The starting design was a 69-residue minibinder with two helices, and it had no reliably predicted position on its target, a Roadblock/LAMTOR2 domain-containing protein from a Nitrososphaerota archaeon. All structures, and the effects of all substitutions, were inferred from computational predictions rather than measured.

Target sequence: MPQTSDRKLQRKSLKKLIDELFGIDPRIRFIAVYHGQYIIAGGMRPDIESHDPDDEARDIDLQLEKIGEILRTWQRWFGKLYAFTLRYERVNLVFQPLGGERFLVMSTEPQLDPSGVMMKVEAHSSYRTLTEEIP

Starting binder sequence: HNDDDFAGRRFGSRRERMMYELLQIQRALYRVPIAFLQQFGDDEEDQRLLAKLQAQLAEVEAEMARLAQ

Folding the sequences together gives this model.
């Protein structure tokens, strides 16, 4: 039965994987993986934390998860929800369910195309590890 | 100008405004499946989902009301 030691190893592995995902594009500002209400990996891109870190983004991310829950009720008509994005003047927000109670939130500079980034994330080997089911 | 600097005077109001706007999106998104289930839903699973969505929408509206005060 995977317990505390497997979860701790998973979090160290996820941190490394998040760092690789940041390598896709320097305009990615934030990548975090949640399990339920708790971040299990990621956060702000380390090289921009010196400005004004938004370490209280959790409330926003949990509201995105609630939007995802609502959109999943549309799956009866449209099929599985893969992702959604909110494009603001100053930031793009991306939400991707990862199965179970896990989800990924990402933010990018507004000039970066969110759909292109999502495709690169999905193709990256780090993403495949994040989306694997763990019995 | 964004006032999301943690030293700025508008830290709480900027986050509260963004939170309120996200709640407005949730309200709008709830209304679609609720309307569809009210018009077309007819089995027990549909009725349970409708009741759940209506309760969740009420929570969103209550939180919006608190933030608007």
């Amino acid at each position: 039965m995977p317990q505390t030691s497997d979860r701790k190893l998973q979090r160290k592995s996820l941190k490394k994987l998040i760092d690789e995902l940041f390598g896709i594009d320097p305009r990615i500002r934030f990548i975090a993986v949640y399990h339920g209400q708790y971040i299990i990996a990621g956060g702000m891109r380390p090289d921009i934390e010196s400005h004004d870190p938004d370490d209280e983004a959790r409330d926003i991310d949990l509201q995105l998860e609630k939007i995802g829950e609502i959109l999943r009720t549309w799956q009866r008509w449209f099929g599985k929800l893969y992702a959604f994005t909110l494009r603001y003047e100053r930031v793009n927000l991306v939400f991707q369910p990862l199965g179970g109670e896990r989800f990924l939130v990402m933010s990018t500079e507004p000039q970066l195309d969110p759909s292109g980034v999502m495709m690169k994330v999905e193709a990256h080997s780090s993403y495949r590890t994040l989306t694997e089911e763990i019995p | 100008h964004n006032d999301d600097d943690f030293a700025g005077r508008r830290f709480g109001s900027r986050r509260e405004r963004m939170m309120y706007e996200l709640l407005q999106i949730q309200r709008a998104l709830y209304r679609v499946p609720i309307a569809f289930l009210q018009q077309f839903g007819d089995d027990e699973e549909d009725q349970r989902l409708l009741a759940k969505l209506q309760a969740q929408l009420a929570e969103v509206e209550a939180e919006m009301a608190r933030l608007a005060q």

Each design was made from the best binder so far, the incumbent, and compared with it. The first carried R15A/L22R, and computed binding went down. The substitutions removed a positive charge from one position in the binder's first helix and put one in place of a hydrophobic side chain at another. Neither binder could be placed reliably, so contacts offered no explanation.

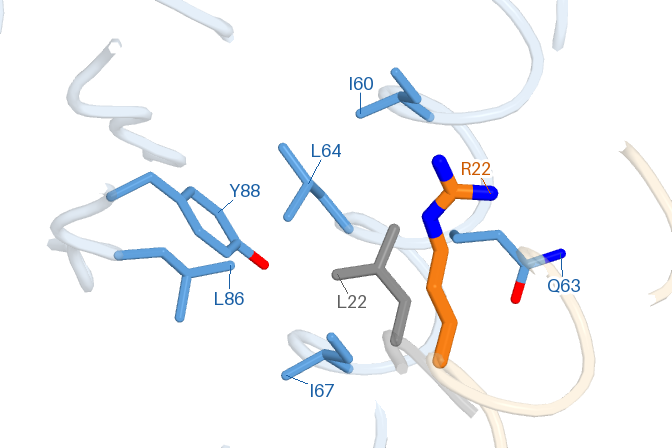
L22R near target I60, Q63, L64 and I67, with the old side chain in gray, the new one in orange and target residues in blue. Throughout, dashed lines are the polar contacts of just the one model drawn; the description keeps to bonds found in a majority of the models.

L53A was also predicted to be harmful. Shortening this leucine in the binder's second helix may have weakened the packing between its helices, but there was no dependable complex against which to check that idea.

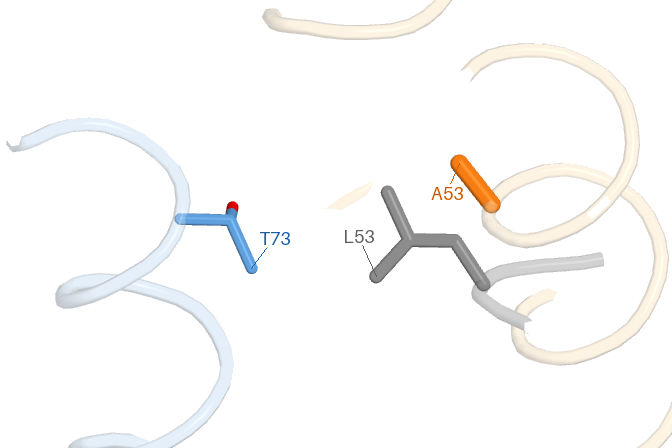
L53A, shown with target T73.

F6H left computed binding essentially unchanged. It put a more polar ring in a loop near the binder's N-terminus, and the binder still had no settled position.

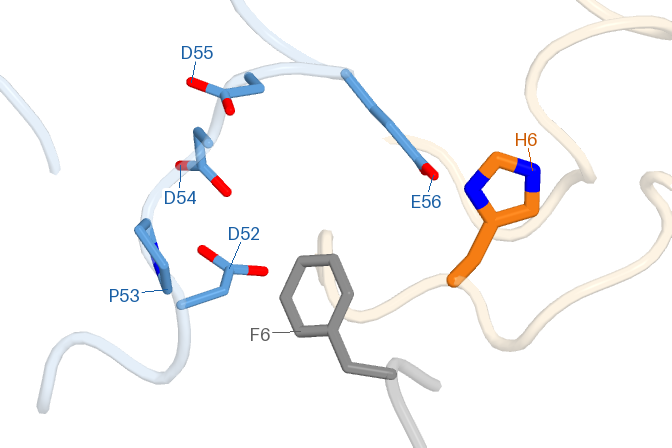
F6H beside the target stretch from D52 to E56.

D5T/F6M, in the same loop, was predicted to be harmless but brought no gain. Removing a negative charge and exchanging the ring for a flexible side chain did not produce a defined interface, and the starting design remained the incumbent.

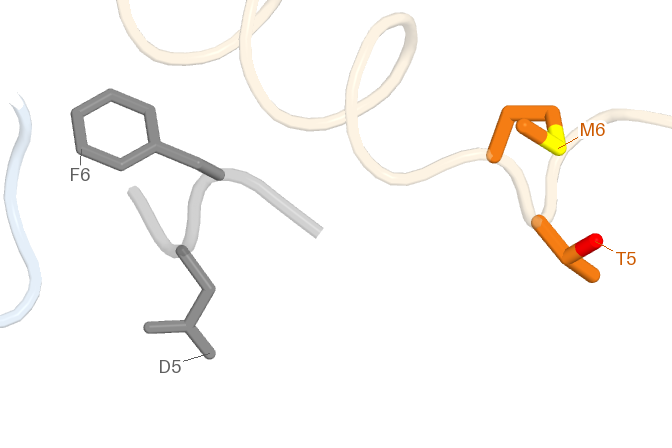
D5T/F6M, with the old binder overlaid on the new pose and no target residue near enough to draw.

With P33I, the modelled interface improved. The binder now took up a defined position, with I33 of its first helix resting against target W74 and W77. Proline lacks the backbone NH needed for a helical hydrogen bond, so isoleucine probably steadied the helix as well as offering a hydrophobic surface to the two tryptophans. This design became the incumbent.

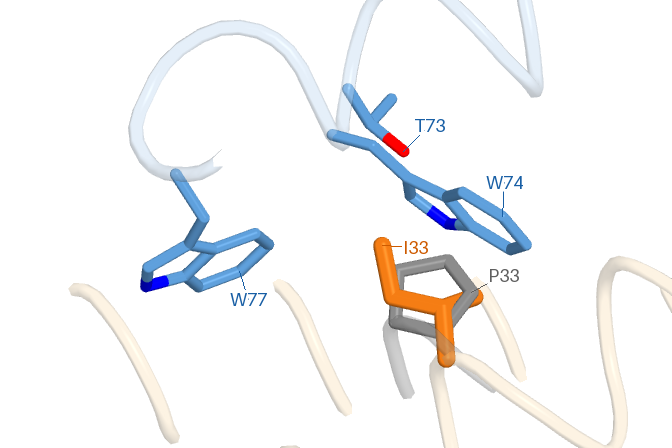
P33I with target T73, W74 and W77.

R15K/L23K raised computed binding further and was carried forward. In the first helix, K15 kept the salt bridge that arginine had made with target D59 and added contact with target E56. L23 had only grazed target Q63, whereas K23 formed a hydrogen bond to it. The binder also shifted, and its loop residue D43 gained a salt bridge to target R76. Lysine seemed suited to this polar, acidic part of the target, although this design alone could not apportion the gain.

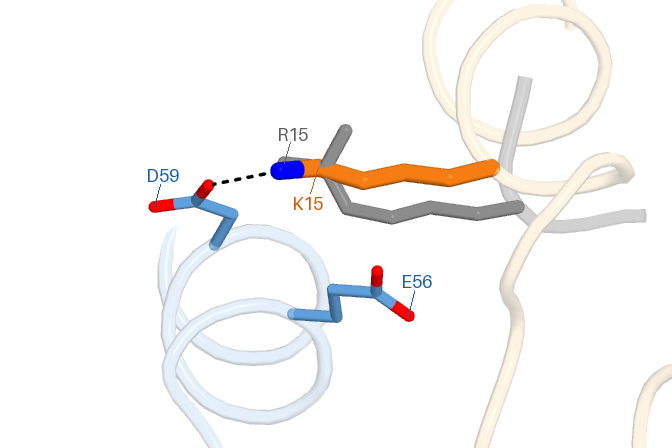
R15K with target E56 and D59.

The modelled interface deteriorated with L22F/I33M. F22 retained the leucine's contacts with target I60 and Q63 and also reached L64 and I67, while M33 touched target T73 in addition to W74. However, the binder moved, separating its K15 from target E56 and its M19 from target D59 and I60. The new side chains may have been accommodated at the expense of contacts earlier in the helix, but neither could be blamed individually.

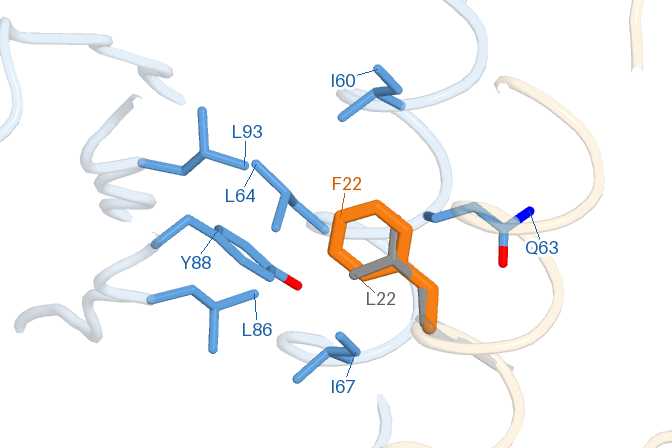
L22F among target I60, Q63, L64, I67, L86 and Y88.

I33L made no appreciable difference to computed binding. Leucine lay against target W74 as isoleucine had, suggesting that either branching pattern served for an aliphatic side chain of this size. The incumbent kept I33.

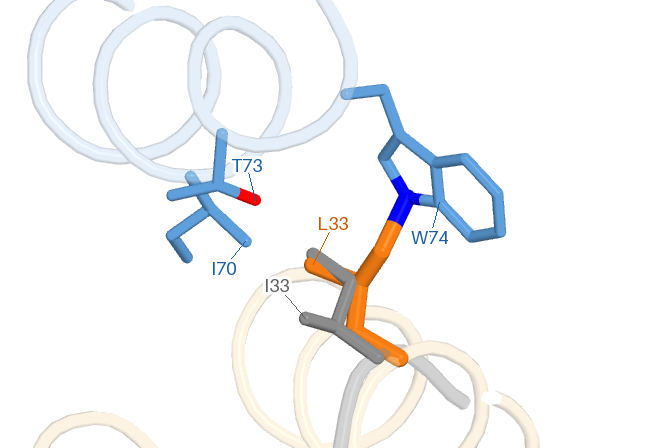
I33L with target I70, T73 and W74.

E45W, in the binder's second helix, was predicted to be harmless and was not retained. Glutamate had made only marginal contact with target R76, and tryptophan packed against it. An aromatic ring can pair favorably with arginine, but any such benefit may have been offset by the loss of a nearby negative charge.

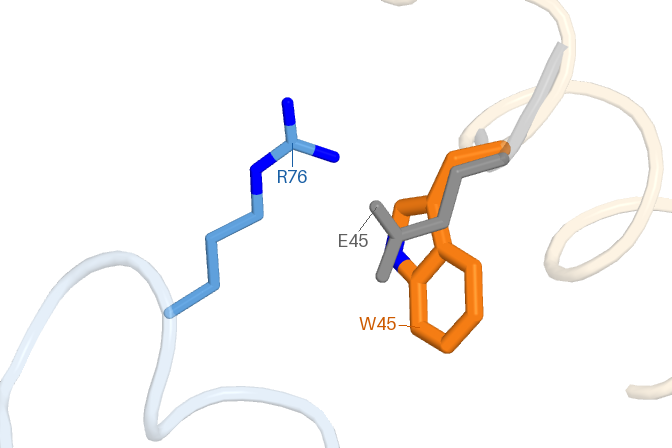
E45W beside target R76.

Computed binding fell sharply with K15N/Q26L, and the binder could no longer be placed reliably. In the incumbent, K15 formed the salt bridge to target D59. Binder Q26, in the middle of the first helix, hydrogen-bonded to both the backbone and side chain of target Q63 and lay against target K66, I67 and I70. Asparagine has no charge and a leucine side chain cannot form hydrogen bonds, so either loss, or both, could have been responsible.

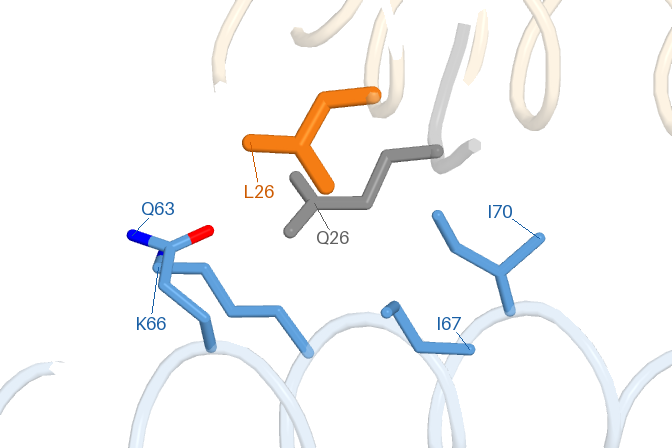
Q26L with target Q63, K66, I67 and I70.

E16D/M19I was predicted to be helpful and gave the next incumbent. Binder position 16 had no consistent target contact with either side chain. M19 had touched target D59, I60 and Q63, whereas I19 touched only Q63, and binder K15 lost its packing against target D59 while keeping the salt bridge. These reduced contacts did not explain the improvement, and the two first-helix substitutions were not tested separately.

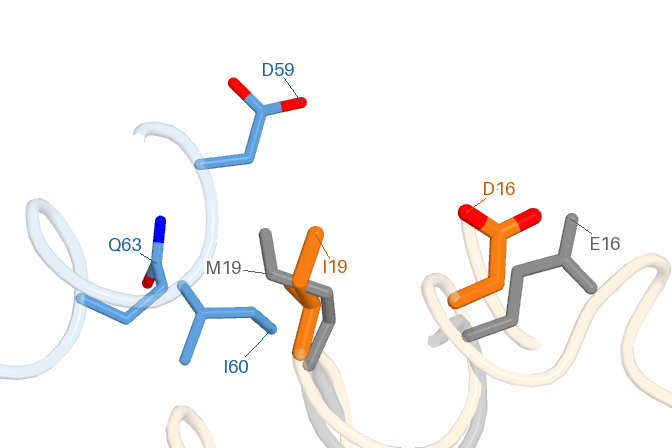
E16D/M19I with target D59, I60 and Q63.

With Q26L/D43E, the modelled interface deteriorated severely, leaving no well-defined complex. Binder D43 only brushed target R76 in this incumbent, and glutamate preserved its charge. Q26, by contrast, held its hydrogen bonds to target Q63 and lay against target K66 and I70. Two large losses now shared Q26L, which made removal of the glutamine the likely cause, although it was never made alone.

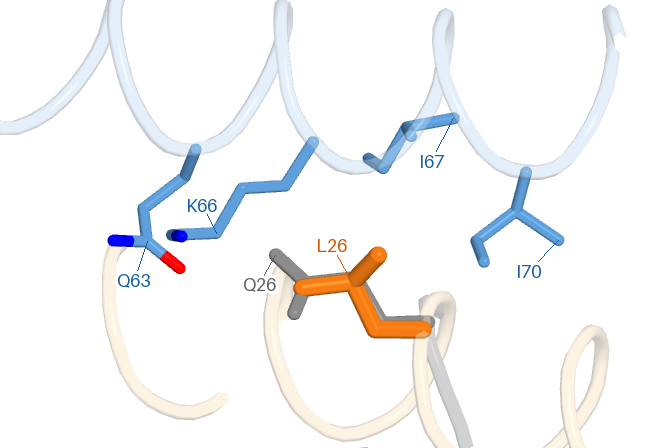
Q26L beside the target helix bearing Q63, K66, I67 and I70.

K23L restored the original leucine, and computed binding went down. The hydrogen bond to target Q63 gave way to a glancing contact, and binder Q26 no longer packed against target K66. New contacts from binder I19 to target D59 and I60 did not compensate. This single reversion showed that the predictions favored K23 in its own right, plausibly because its amino group could donate a hydrogen bond to the target glutamine.

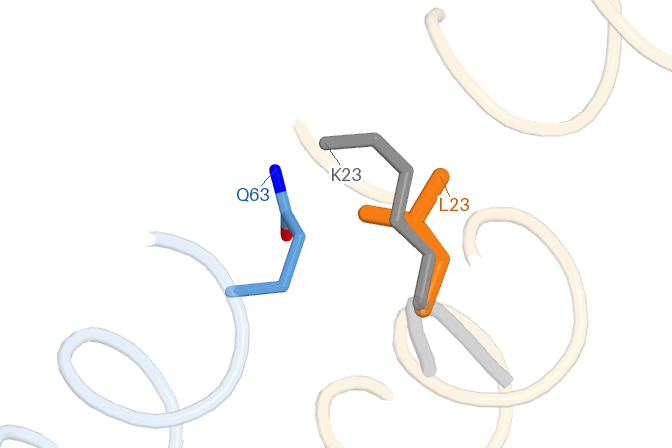
K23L beside target Q63.

The double reversion K15R/K23L was likewise predicted to be harmful. R15 maintained the contact with target E56 and the salt bridge to D59, and both it and binder I19 gained packing against that aspartate. L23 again lacked the hydrogen bond to target Q63, and binder Q26 again lost contact with target K66. Since K23L had been harmful alone, the result gave no clear evidence against arginine at position 15.

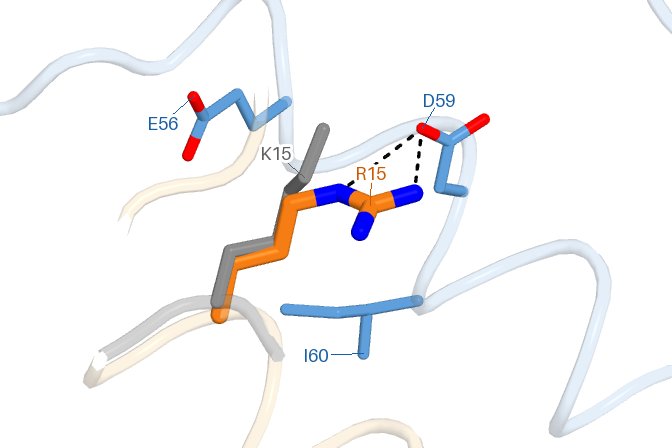
K15R with target E56, D59 and I60.

L22T/K23N caused a large drop in computed binding, and the binder's position became uncertain. L22 had rested against target I60 and Q63, and K23 had hydrogen-bonded to the latter. Threonine offers less hydrophobic surface than leucine, while asparagine, although able to form hydrogen bonds, may have been too short to replace lysine. Their separate effects were unresolved.

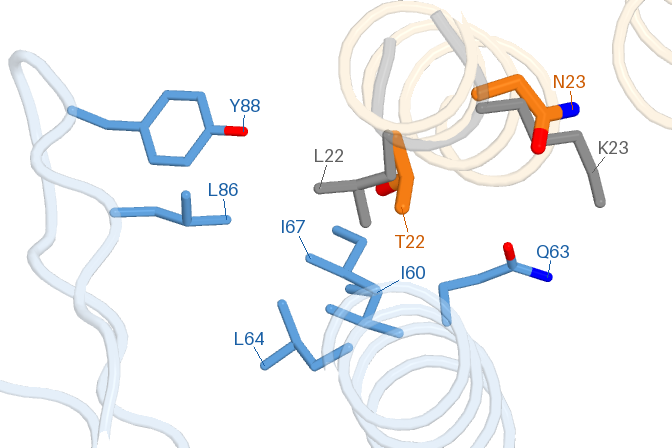
L22T/K23N near target I60, Q63, L64 and I67.

L29W was predicted to be very harmful. L29, in the first helix, had packed against target L71, and with tryptophan no reliable complex was obtained. Both side chains are hydrophobic, so the likely difficulty was fitting a large, rigid ring into a space suited to leucine.

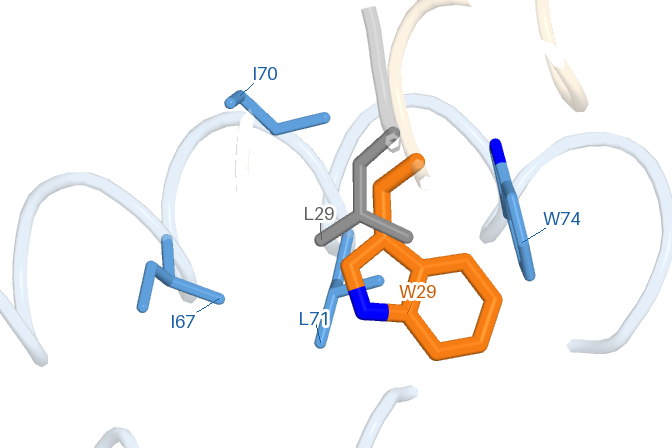
L29W among target I67, I70, L71 and W74.

Computed binding went up with V32Q, which was carried forward. Valine had scarcely reached target W74, whereas the longer glutamine lay against it. Further back along the first helix, binder M18 gained contact with target Y88. No hydrogen bond to the target appeared for Q32, so the benefit may have come from its reach, or from glutamine's greater tendency to form a helix.

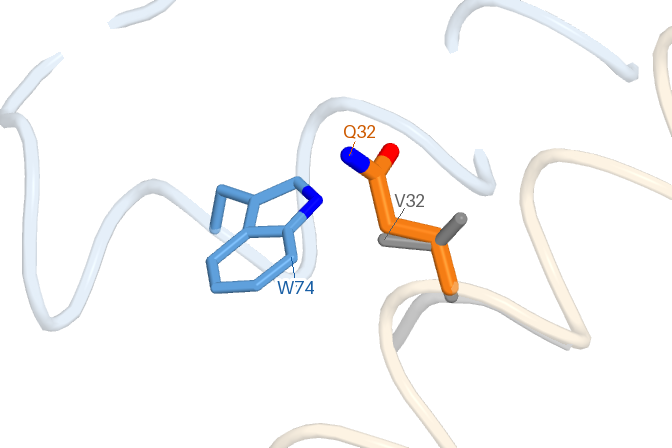
V32Q beside target W74.

The modelled interface deteriorated markedly with L37V. L37, near the end of the first helix, had contacted target W77, and the variant had no dependable placement. Valine is shorter and branches close to the backbone, so it may have fallen short of the tryptophan, destabilized the helix end, or both.

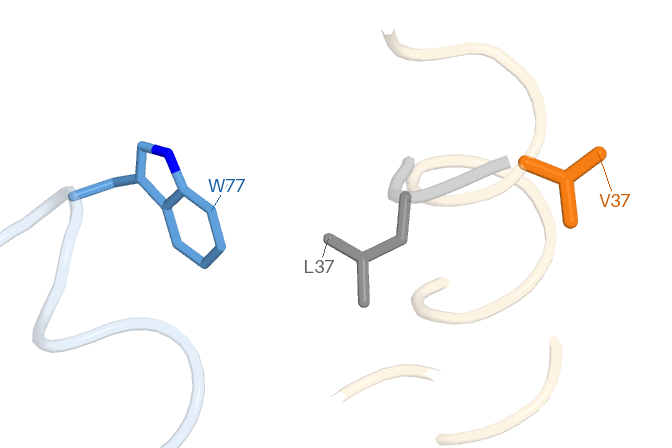
L37V with target W77, the variant overlaid on the earlier design's pose.

I25E/F36M sent computed binding steeply down and left the binder without a defined position. In the first helix, I25 had packed against target I67 and L86, and F36 against target W74 and W77. Glutamate would bring a charge into a hydrophobic patch, while methionine would deprive the tryptophans of an aromatic partner. Either could have accounted for the loss.

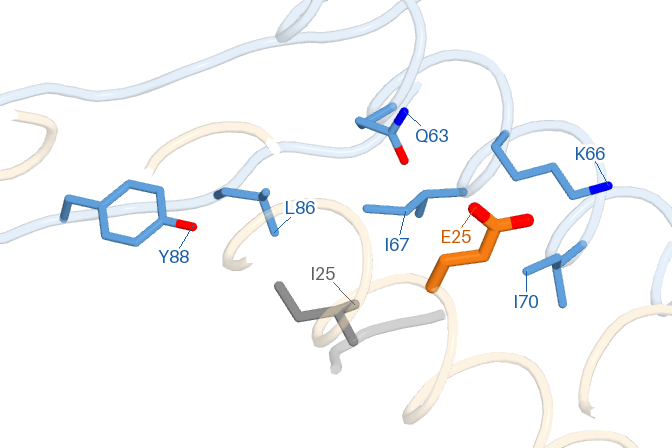
I25E near target I67, I70, L86 and Y88, the variant overlaid on the earlier design's pose.

The best design overall was the incumbent established by V32Q. It carried R15K/E16D/M19I/L23K/V32Q/P33I, had a confidently modelled interface, and was predicted to bind far better than the starting design.

Final binder sequence: HNDDDFAGRRFGSRKDRMIYELKQIQRALYRQIIAFLQQFGDDEEDQRLLAKLQAQLAEVEAEMARLAQ

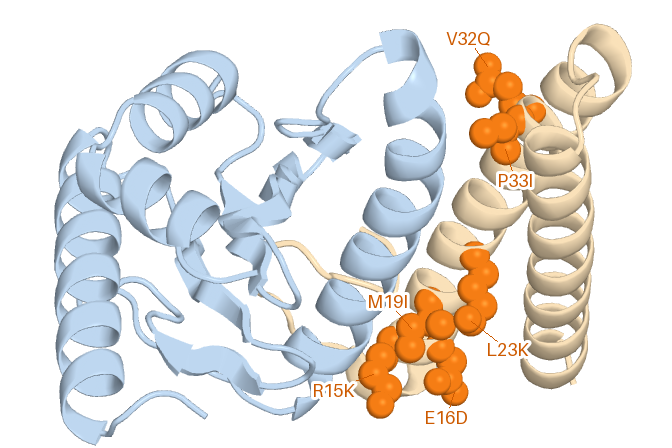
The final complex, with the target in pale blue, the binder in pale orange and the side chains that differ from the start as orange spheres.

Taken together, the predictions favored a binder that laid one long helix along the target surface from E56 to W77. Aliphatic side chains carried the center, with binder L22 against target I60, I25 against target I67 and L86, and L29 against target L71, flanked by binder F11 and M18 on target I60. The target's W74 and W77 were covered by binder Q32, I33, F36 and L37. Here the predictions favored isoleucine or leucine at position 33, and the longer glutamine and leucine over valine at positions 32 and 37, respectively.

The favored polar contacts centered on target Q63, which formed hydrogen bonds with binder K23 and Q26. The evidence was direct for the lysine and rested on paired substitutions for the glutamine. Complementary charges lay at both ends, with binder K15 opposite target D59 and binder D43 and D46 opposite target R76, and binder Y30 hydrogen-bonded to target K66, although none of these was tested alone. The predictions argued against proline at binder position 33, leucine at 23, tryptophan at 29 and valine at 37. Less directly, they argued against removing the amide at 26, placing a charge at 25 or replacing the leucine at 22. Larger side chains that merely touched more of the target did not reliably raise computed binding.